Scientist: A tryptophan near the end of the target chain sits amid tyrosines and other large side chains at this site. The target is barrier to autointegration factor from Panagrellus redivivus.

Its sequence is: MGEKSVLALPGIGIAYGLRLIGDGYSKAYVLFGKFLILRQDKTQFILWLKQRFGISIYHATNTANCFKEWADQYM

The starting minibinder, 78 residues long, is: SVREMREELLRRVRALEKTADSPESKALVRFARRVMAFFERQARRYSGDPEMIERLRRRGNDILKNLNAAAKLLKAEQ

The predicted pose of the binder on its target:
Amino acid sequence: MGEKSVLALPGIGIAYGLRLIGDGYSKAYVLFGKFLILRQDKTQFILWLKQRFGISIYHATNTANCFKEWADQYM
Amino acid sequence: SVREMREELLRRVRALEKTADSPESKALVRFARRVMAFFERQARRYSGDPEMIERLRRRGNDILKNLNAAAKLLKAEQ
């Protein structure tokens, strides 16, 4: 998770990744911070990604699942 | 040492509390405290292993450092 580029995330291809980077989400941890602000609610996070960046529900779900699994390891 | 690690992680949680000062951003602080608790438990489990303690210290600080950086960026965008 650390310093990884957002391009390394599941569900984030080059086209979606460039949109995220252009809006200030170049590092995975920034996007993960947004997931946490949304209280780890995968549905809200998926809809936010779709609404703001046009990311498909399928691809956004892969990203959300990755973040949930990562967060769960500290429970 | 385990105590030194805990003190380092706590400093980063306190810094996050100052940045994450809105009701929405409290979720960042809650997760950070769970991270601190997790690494403290692991450090106690491996207290006789200095190499493991150093790895736990590095990982915990990196995670909390990144949460602090995320909080600052997300606050600036609002």
């Amino acid at each position: 998770m650390g310093e990884k580029s957002v391009l390394a995330l599941p569900g984030i291809g080059i086209a979606y990744g460039l949109r995220l980077i252009g809006d200030g989400y170049s590092k995975a941890y920034v996007l993960f911070g947004k997931f946490l602000i949304l209280r780890q609610d995968k549905t809200q996070f998926i809809l936010w990604l779709k609404q703001r960046f046009g990311i498909s529900i399928y691809h956004a779900t892969n990203t959300a699942n990755c973040f949930k699994e990562w967060a769960d390891q500290y429970m | 040492s385990v105590r030194e690690m805990r003190e380092e992680l706590l400093r980063r949680v306190r810094a996050l509390e100052k940045t994450a000062d809105s009701p929405e951003s409290k979720a960042l602080v809650r997760f950070a405290r769970r991270v601190m608790a997790f690494f403290e438990r692991q450090a106690r489990r491996y207290s006789g292993d200095p190499e493991m303690i150093e790895r736990l210290r590095r990982r915990g600080n990196d995670i909390l450092k990144n949460l602090n950086a995320a909080a600052k960026l997300l606050k600036a965008e609002q």

How do they meet?

Colleague: The binder's second and third helices cover that tryptophan, Trp70, along with target Tyr29, Phe32, Leu36, Ile37 and Tyr74. Every structure and binding change here is computed, not measured. Each trial modifies the incumbent, the best design so far.

Scientist: Trial 1 changes binder Ala27 to Asn, Asn66 to His and Glu77 to Met. What happens?

Colleague: Originally, Ala27 grazes target Leu36, Ile37 and Arg39, Asn66 rests on target Tyr29, and Glu77 hydrogen-bonds to target Tyr25. Predicted binding is improved, and all three mutations are kept. Asn27 hydrogen-bonds to the target backbone at Ile37, and His66 does so at Met1 while touching target Tyr29, Phe32 and Trp70. These additions may outweigh the lost Glu77 bond.

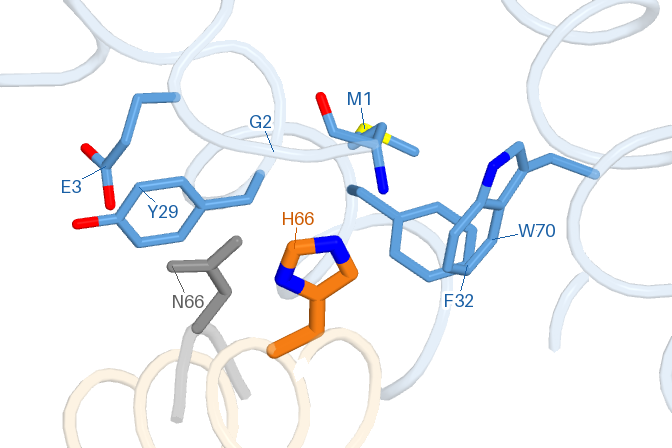
Asn66 to His, with the old side chain gray, the new one orange, and target residues including Met1, Tyr29 and Trp70 blue. Here and below, any dashes link polar atoms that lie close in one sampled model; the text goes by what most predictions agree on, which may be fewer bonds.

Scientist: What about Leu28 to Tyr with Leu73 to Arg?

Colleague: Leu28, on helix 2, touches target Leu36, while Leu73, on helix 3, meets target Gly33 and Lys34. The calculation strongly disfavors the pair and cannot place the binder reliably. Tyrosine may be too bulky, or arginine may repel target Lys34.

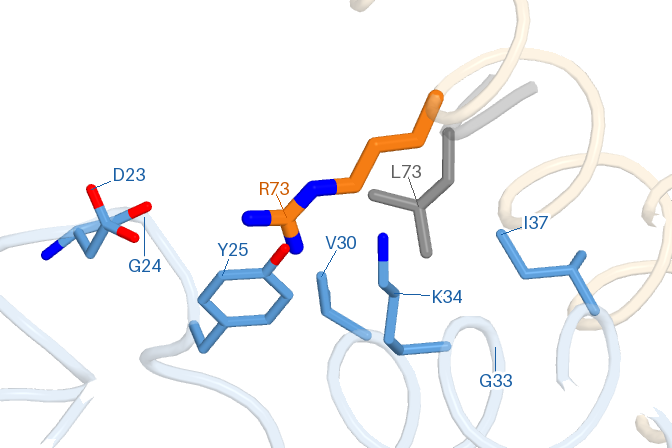
Leu73 to Arg, overlaid on the earlier pose near target Val30, Gly33 and Lys34.

Scientist: And Arg30 to Phe, Phe31 to Lys and Ile63 to Pro?

Colleague: Arg30 has no steady partner, Phe31 contacts target Leu36, Gln40 and Ala71, and Ile63 lies against target Trp70 and Tyr74. Predicted binding is greatly reduced, with no dependable arrangement. Burying lysine's charge is probably costly, and proline could disrupt helix 3.

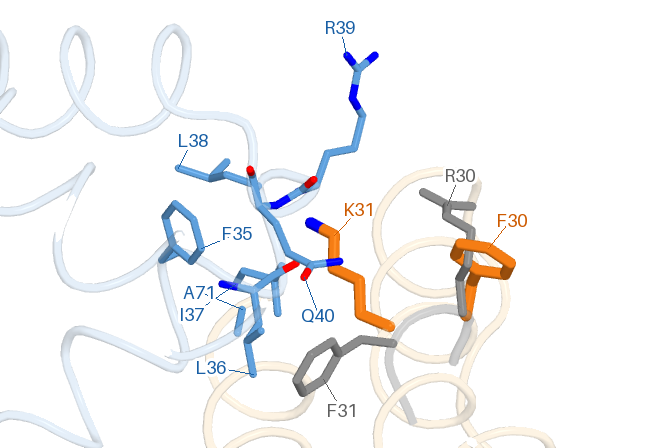
Phe31 to Lys and Arg30 to Phe, overlaid on the earlier pose near target Leu36, Gln40 and Ala71.

Scientist: Trial 4 combines Leu28 to Met, Lys65 to Ile and Ala70 to Trp.

Colleague: Leu28 touches target Leu36, Lys65 forms a salt bridge with target Glu3, and Ala70 faces target Gly33. This set is heavily disfavored by the calculation. Met28 and the new tryptophan both reach more target residues, but Ile65 trades the salt bridge for contact with target Tyr29, and binder Asp62 loses its hydrogen bonds to the target backbone. The extra bulk may not repay those polar losses.

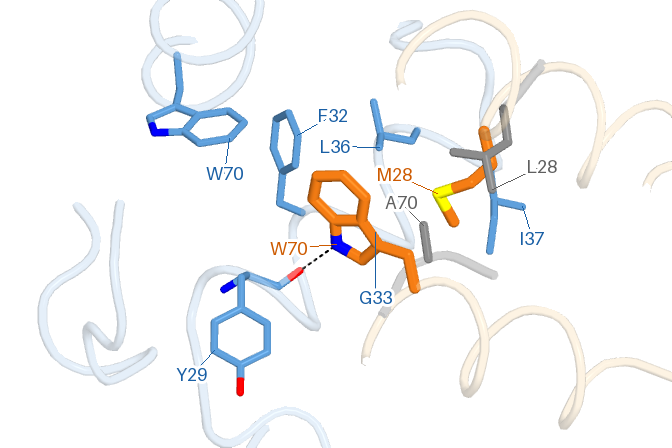
Ala70 to Trp and Leu28 to Met beside target Phe32, Gly33 and Leu36.

Scientist: How do Leu28 to Ile and Leu74 to His fare?

Colleague: The leucines touch target Leu36 and Ile37, respectively. The calculation favors this pair, making it the incumbent. The binder shifts, with Ile28 reaching both of those residues. His74 nestles against target Tyr25, Gly33, Lys34 and Ile37 and hydrogen-bonds to the target backbone at Val30 and Lys34. A ring that both packs and bonds plausibly suits this spot, though neither mutation is tested alone.

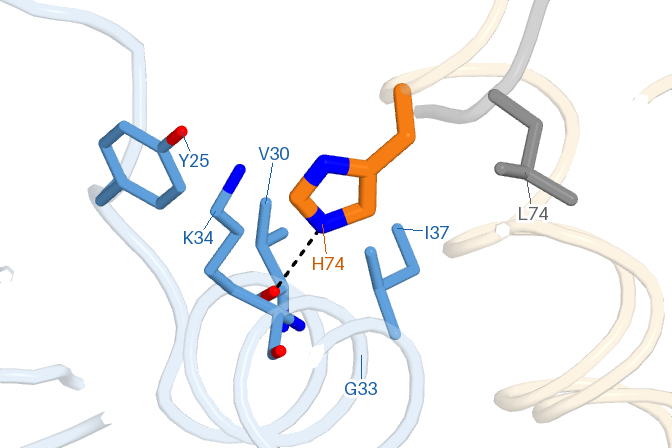
Leu74 to His near target Tyr25, Val30 and Lys34, with the old binder overlaid on the new pose.

Scientist: Next come Phe31 to Ser, Arg41 to Tyr and Asp62 to Leu.

Colleague: Phe31 now sits among target Phe32, Leu36, Trp70 and Ala71. Arg41 bonds to the target backbone at Met75, and Asp62 skims target Gly2. Predicted binding is sharply reduced, leaving the placement uncertain. Serine is probably too small and polar for that hydrophobic pocket.

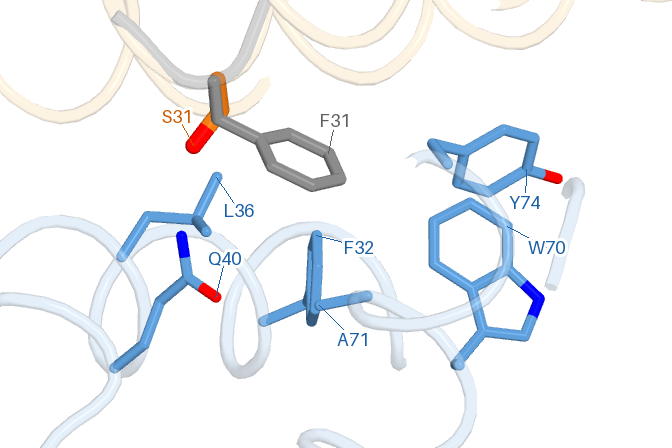
Phe31 to Ser, overlaid on the earlier pose among target Phe32, Leu36 and Trp70.

Scientist: What of Phe31 to Tyr, Arg34 to Asp, Phe38 to Trp and Arg59 to Lys?

Colleague: Phe31 fills that pocket, Arg34 leans on target Met75, and Phe38 contacts target Tyr74, which Arg59 only brushes. The combination is strongly disfavored by the calculation. No trustworthy complex emerges, so contacts cannot identify the cause.

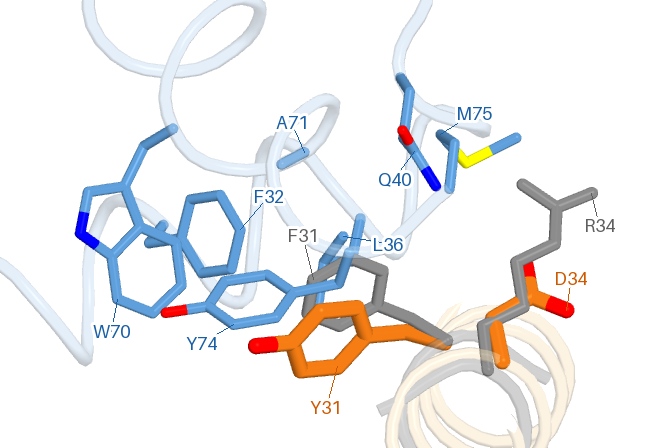
Phe31 to Tyr and Arg34 to Asp, overlaid on the earlier pose near target Trp70, Tyr74 and Met75.

Scientist: Trial 8 pairs Phe31 to Tyr with Arg34 to Leu.

Colleague: Again, the old residues meet the pocket and target Met75. Predicted binding is greatly reduced, and the binder has no reliable position. Either mutation, or their combination, could be responsible.

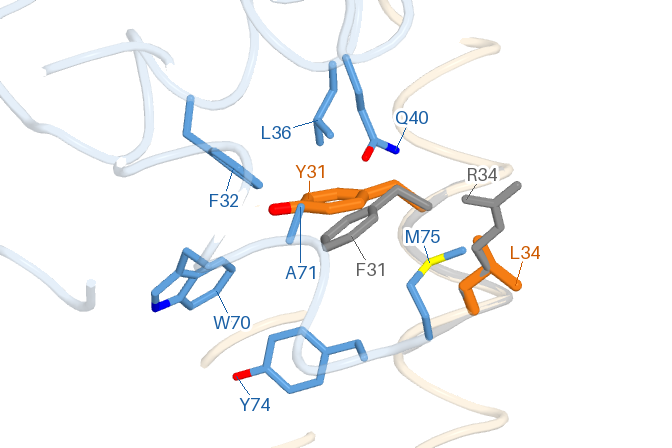
Phe31 to Tyr and Arg34 to Leu, overlaid on the earlier pose near target Leu36, Trp70 and Met75.

Scientist: And Phe31 to Tyr with Glu7 to Arg and Glu24 to Gly?

Colleague: Phe31 occupies the pocket, Glu7 on helix 1 has no lasting target contact, and Glu24 touches target Ile37. Predicted binding is essentially unchanged, so the incumbent stays. Gly24 hardly reaches the target, and Arg7 still has no partner. Tyr31 keeps most pocket contacts and hydrogen-bonds to the target backbone at Ala71. Tyrosine can apparently fit, suggesting that its companions matter in the previous two trials.

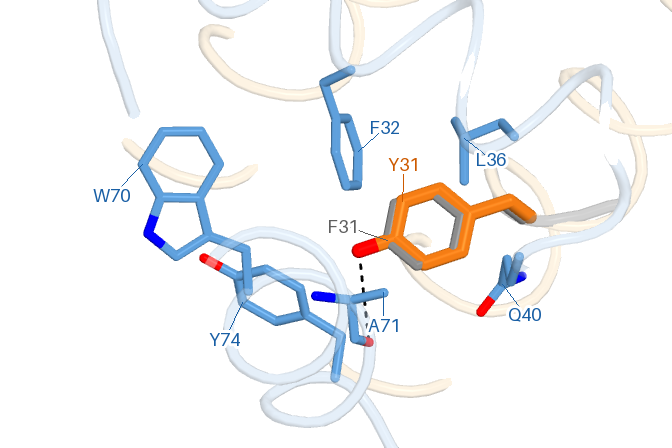
Phe31 to Tyr among target Phe32, Leu36 and Ala71.

Scientist: Trial 10 brings Thr19 to Ala, Glu24 to Gly, Ala69 to Leu and Leu73 to Ala.

Colleague: Thr19 has no steady partner, while the others touch target Ile37, Tyr29 and Val30, respectively. Predicted binding is improved, and all four carry forward. Leu69 and Ala73 keep their positions' partners, Gly24 loosens its contact, and binder His74 gains packing against target Val30. Perhaps leucine covers target Tyr29 better while the smaller Ala73 lets the histidine settle, but the credit cannot be divided.

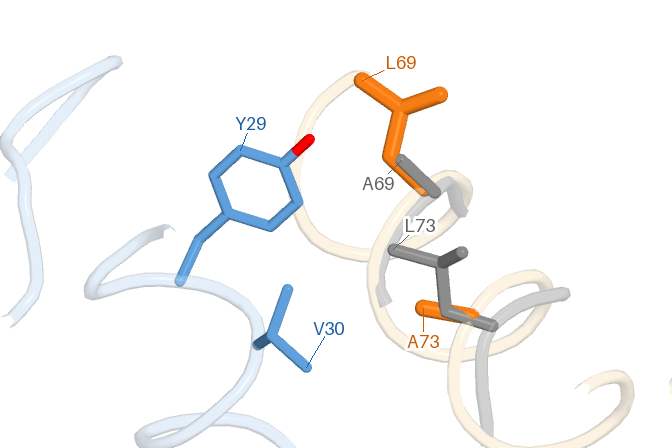
Leu73 to Ala and Ala69 to Leu beside target Tyr29 and Val30.

Scientist: What follows from Phe31 to Glu, Phe38 to Tyr and Ala73 to Leu?

Colleague: These positions contact the pocket, target Tyr74 and target Val30, in that order. The calculation heavily disfavors the set and finds no convincing placement. A carboxylate in the hydrophobic pocket is the likeliest problem, though restoring Leu73 may contribute.

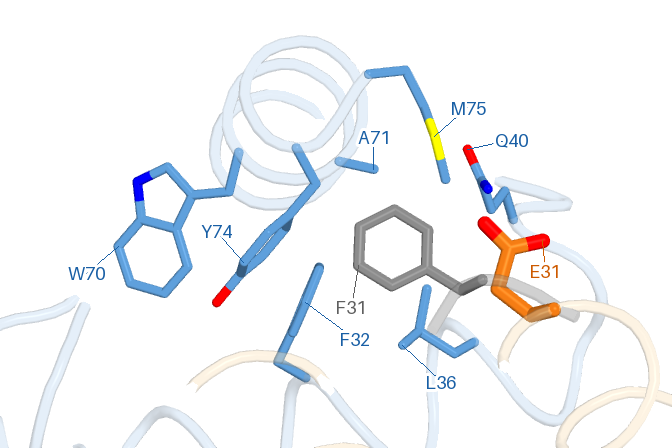
Phe31 to Glu with target Phe32, Leu36 and Trp70.

Scientist: How about Phe31 to Tyr, Phe38 to Lys and His66 to Pro?

Colleague: Phe31 is in the pocket and Phe38 against target Tyr74. His66 touches target Gly2, Glu3 and Tyr29, hydrogen-bonding to the glutamate. Predicted binding is reduced. Tyr31 still fills the pocket, and Lys38 keeps its position's contact while bonding to the target backbone at Gln73. Pro66, however, retains only target Tyr29, so losing histidine's interactions or straining the helix may explain the decline.

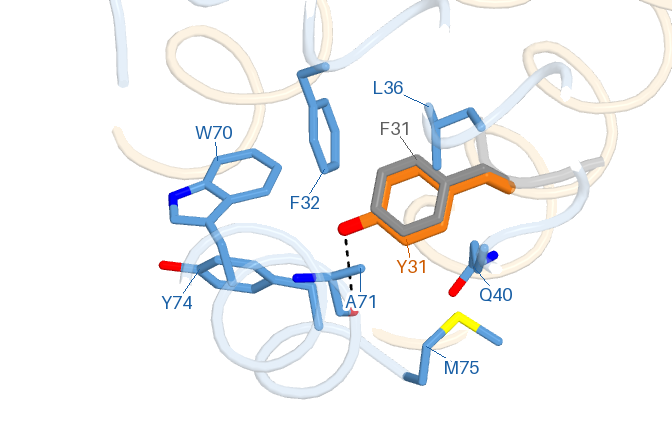
Phe31 to Tyr among target Phe32, Trp70, Ala71 and Met75.

Scientist: Trial 13 has Ile28 to His, Phe31 to Ser and Asp62 to Gln.

Colleague: Ile28 lies against target Leu36 and Ile37, next to Phe31 in its pocket, and Asp62 grazes target Gly2. Predicted binding is sharply reduced, without a credible complex. Making both hydrophobic positions polar probably undermines the center of the interface.

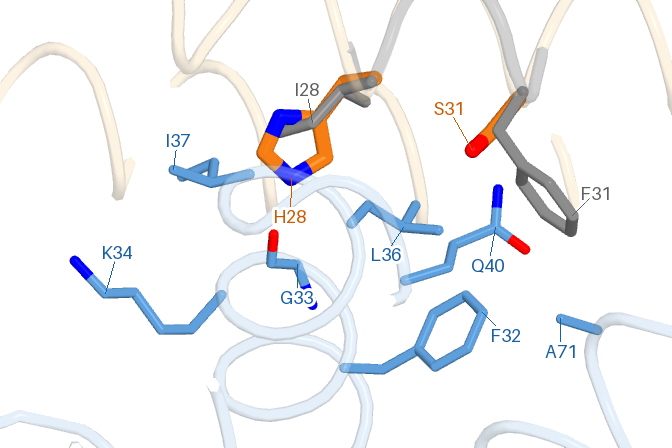
Phe31 to Ser and Ile28 to His, overlaid on the earlier pose near target Phe32, Leu36 and Ile37.

Scientist: And Asn27 to Arg with His74 to Ser?

Colleague: Both hydrogen-bond to the target backbone, Asn27 at Ile37 and His74 at Val30 and Lys34. The pair is disfavored by the calculation. Arg27 preserves the bond but brings positive charge close to target Arg39, while Ser74 merely brushes target Ile37. Repulsion and the loss of histidine's packing and bonds could both contribute.

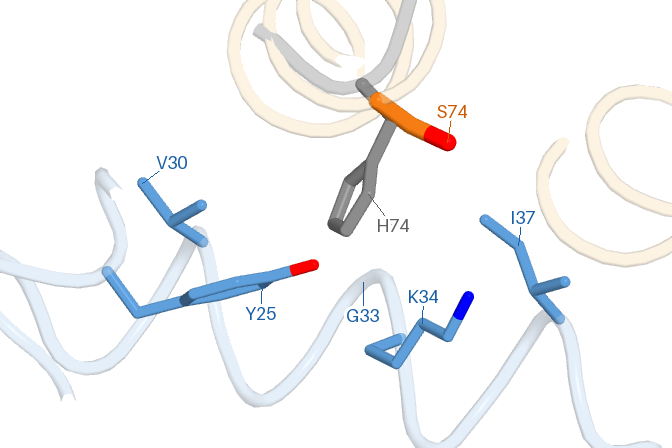
His74 to Ser near target Tyr25, Val30, Lys34 and Ile37.

Scientist: What about Asn27 to Tyr, Arg34 to Ala, Phe38 to Tyr and Arg41 to Leu?

Colleague: Asn27 and Arg41 bond to the target backbone at Ile37 and Met75, while Arg34 touches target Met75 and Phe38 target Tyr74. Predicted binding is about unchanged, and nothing is adopted. Both bonds vanish, but Tyr27 meets target Arg39, Ala34 and Tyr38 keep their positions' partners, and binder Phe31 gains target Tyr74 and Met75. Packing may compensate for the bonds. Since alanine serves at binder position 34, arginine loss alone seems not to explain trials 7 and 8.

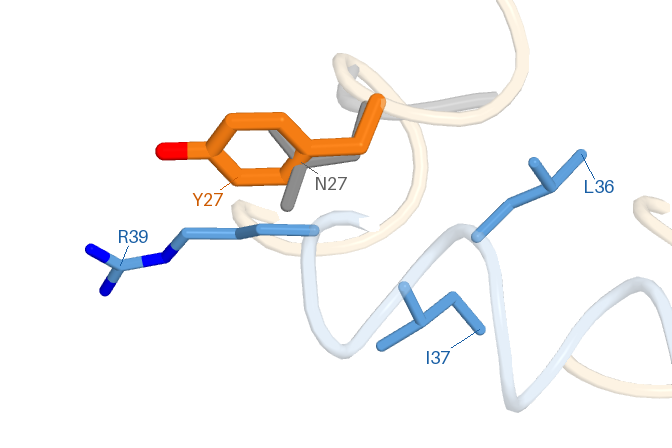
Asn27 to Tyr beside target Leu36, Ile37 and Arg39.

Scientist: Trial 16 changes Gly24 to Val and His66 to Phe.

Colleague: Gly24 scarcely meets target Ile37, and His66 contacts target Gly2, Glu3 and Tyr29. Here predicted binding is reduced. Val24 makes firmer contact, but Phe66 loses target Glu3 while keeping the other two. Phenylalanine cannot supply histidine's hydrogen bond, a plausible cause that also fits the proline result.

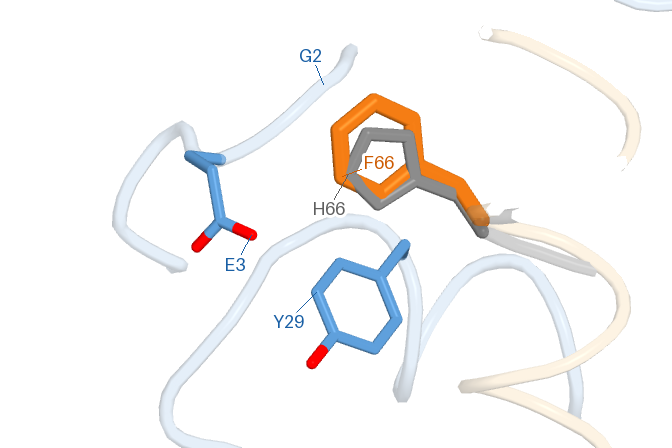
His66 to Phe beside target Gly2, Glu3 and Tyr29.

Scientist: And binder Arg34 to Lys with Phe38 to His?

Colleague: They rest against target Met75 and Tyr74, respectively. Predicted binding is effectively unchanged, so the incumbent stands. Both replacements keep those contacts, although binder Arg41 loses its bond to target Met75. This edge appears tolerant.

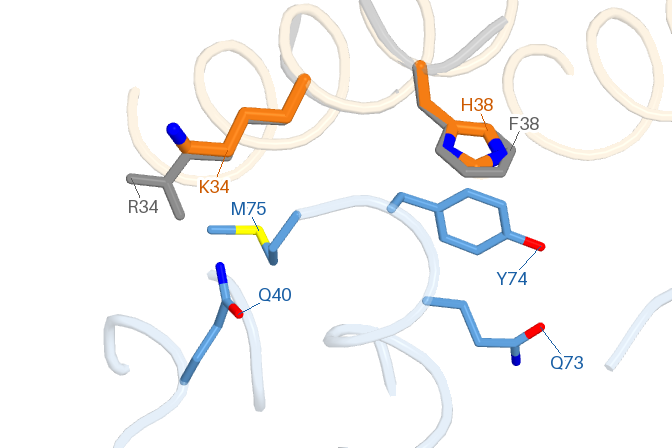
Arg34 to Lys and Phe38 to His near target Tyr74 and Met75.

Scientist: Which design comes out best overall?

Colleague: The one from trial 10, which also carries the mutations of trials 1 and 5. Its predicted binding is greatly improved over the start, and its interface is modelled with confidence.

Its sequence is: SVREMREELLRRVRALEKAADSPGSKNIVRFARRVMAFFERQARRYSGDPEMIERLRRRGNDILKHLNLAAKAHKAMQ

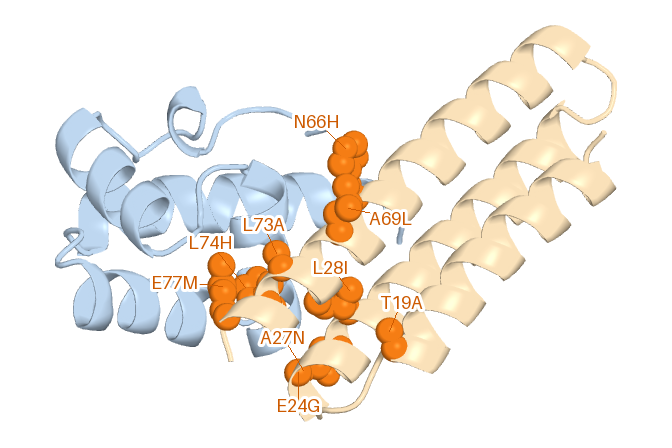
The whole final complex, with the target pale blue, the binder pale orange, and side chains that differ from the start as orange spheres.

Scientist: So what does this target want from a binder?

Colleague: The predictions favor a hydrophobic center flanked by hydrogen bonds, though every trial mixes mutations. Binder Phe31 fills the pocket of target Phe32, Leu36, Trp70 and Ala71, with tyrosine sometimes tolerated. Binder Ile28 covers target Leu36 and Ile37, and binder Val35, Phe38, Phe39 and Ile63 surround target Tyr74.

On the flanks, they favor polar side chains that also pack: binder His66 by target Glu3 and Tyr29, and binder His74 against the target backbone at Val30 and Lys34. Between these, the preferred binder has Leu69 and small alanines at 70 and 73. Binder positions 27, 34, 38 and 41 accept some variation.

The calculations argue against charged or small polar residues at binder position 31, prolines in helix 3, bulky rings at 28 or 70, and replacements that give up either histidine's hydrogen bonds.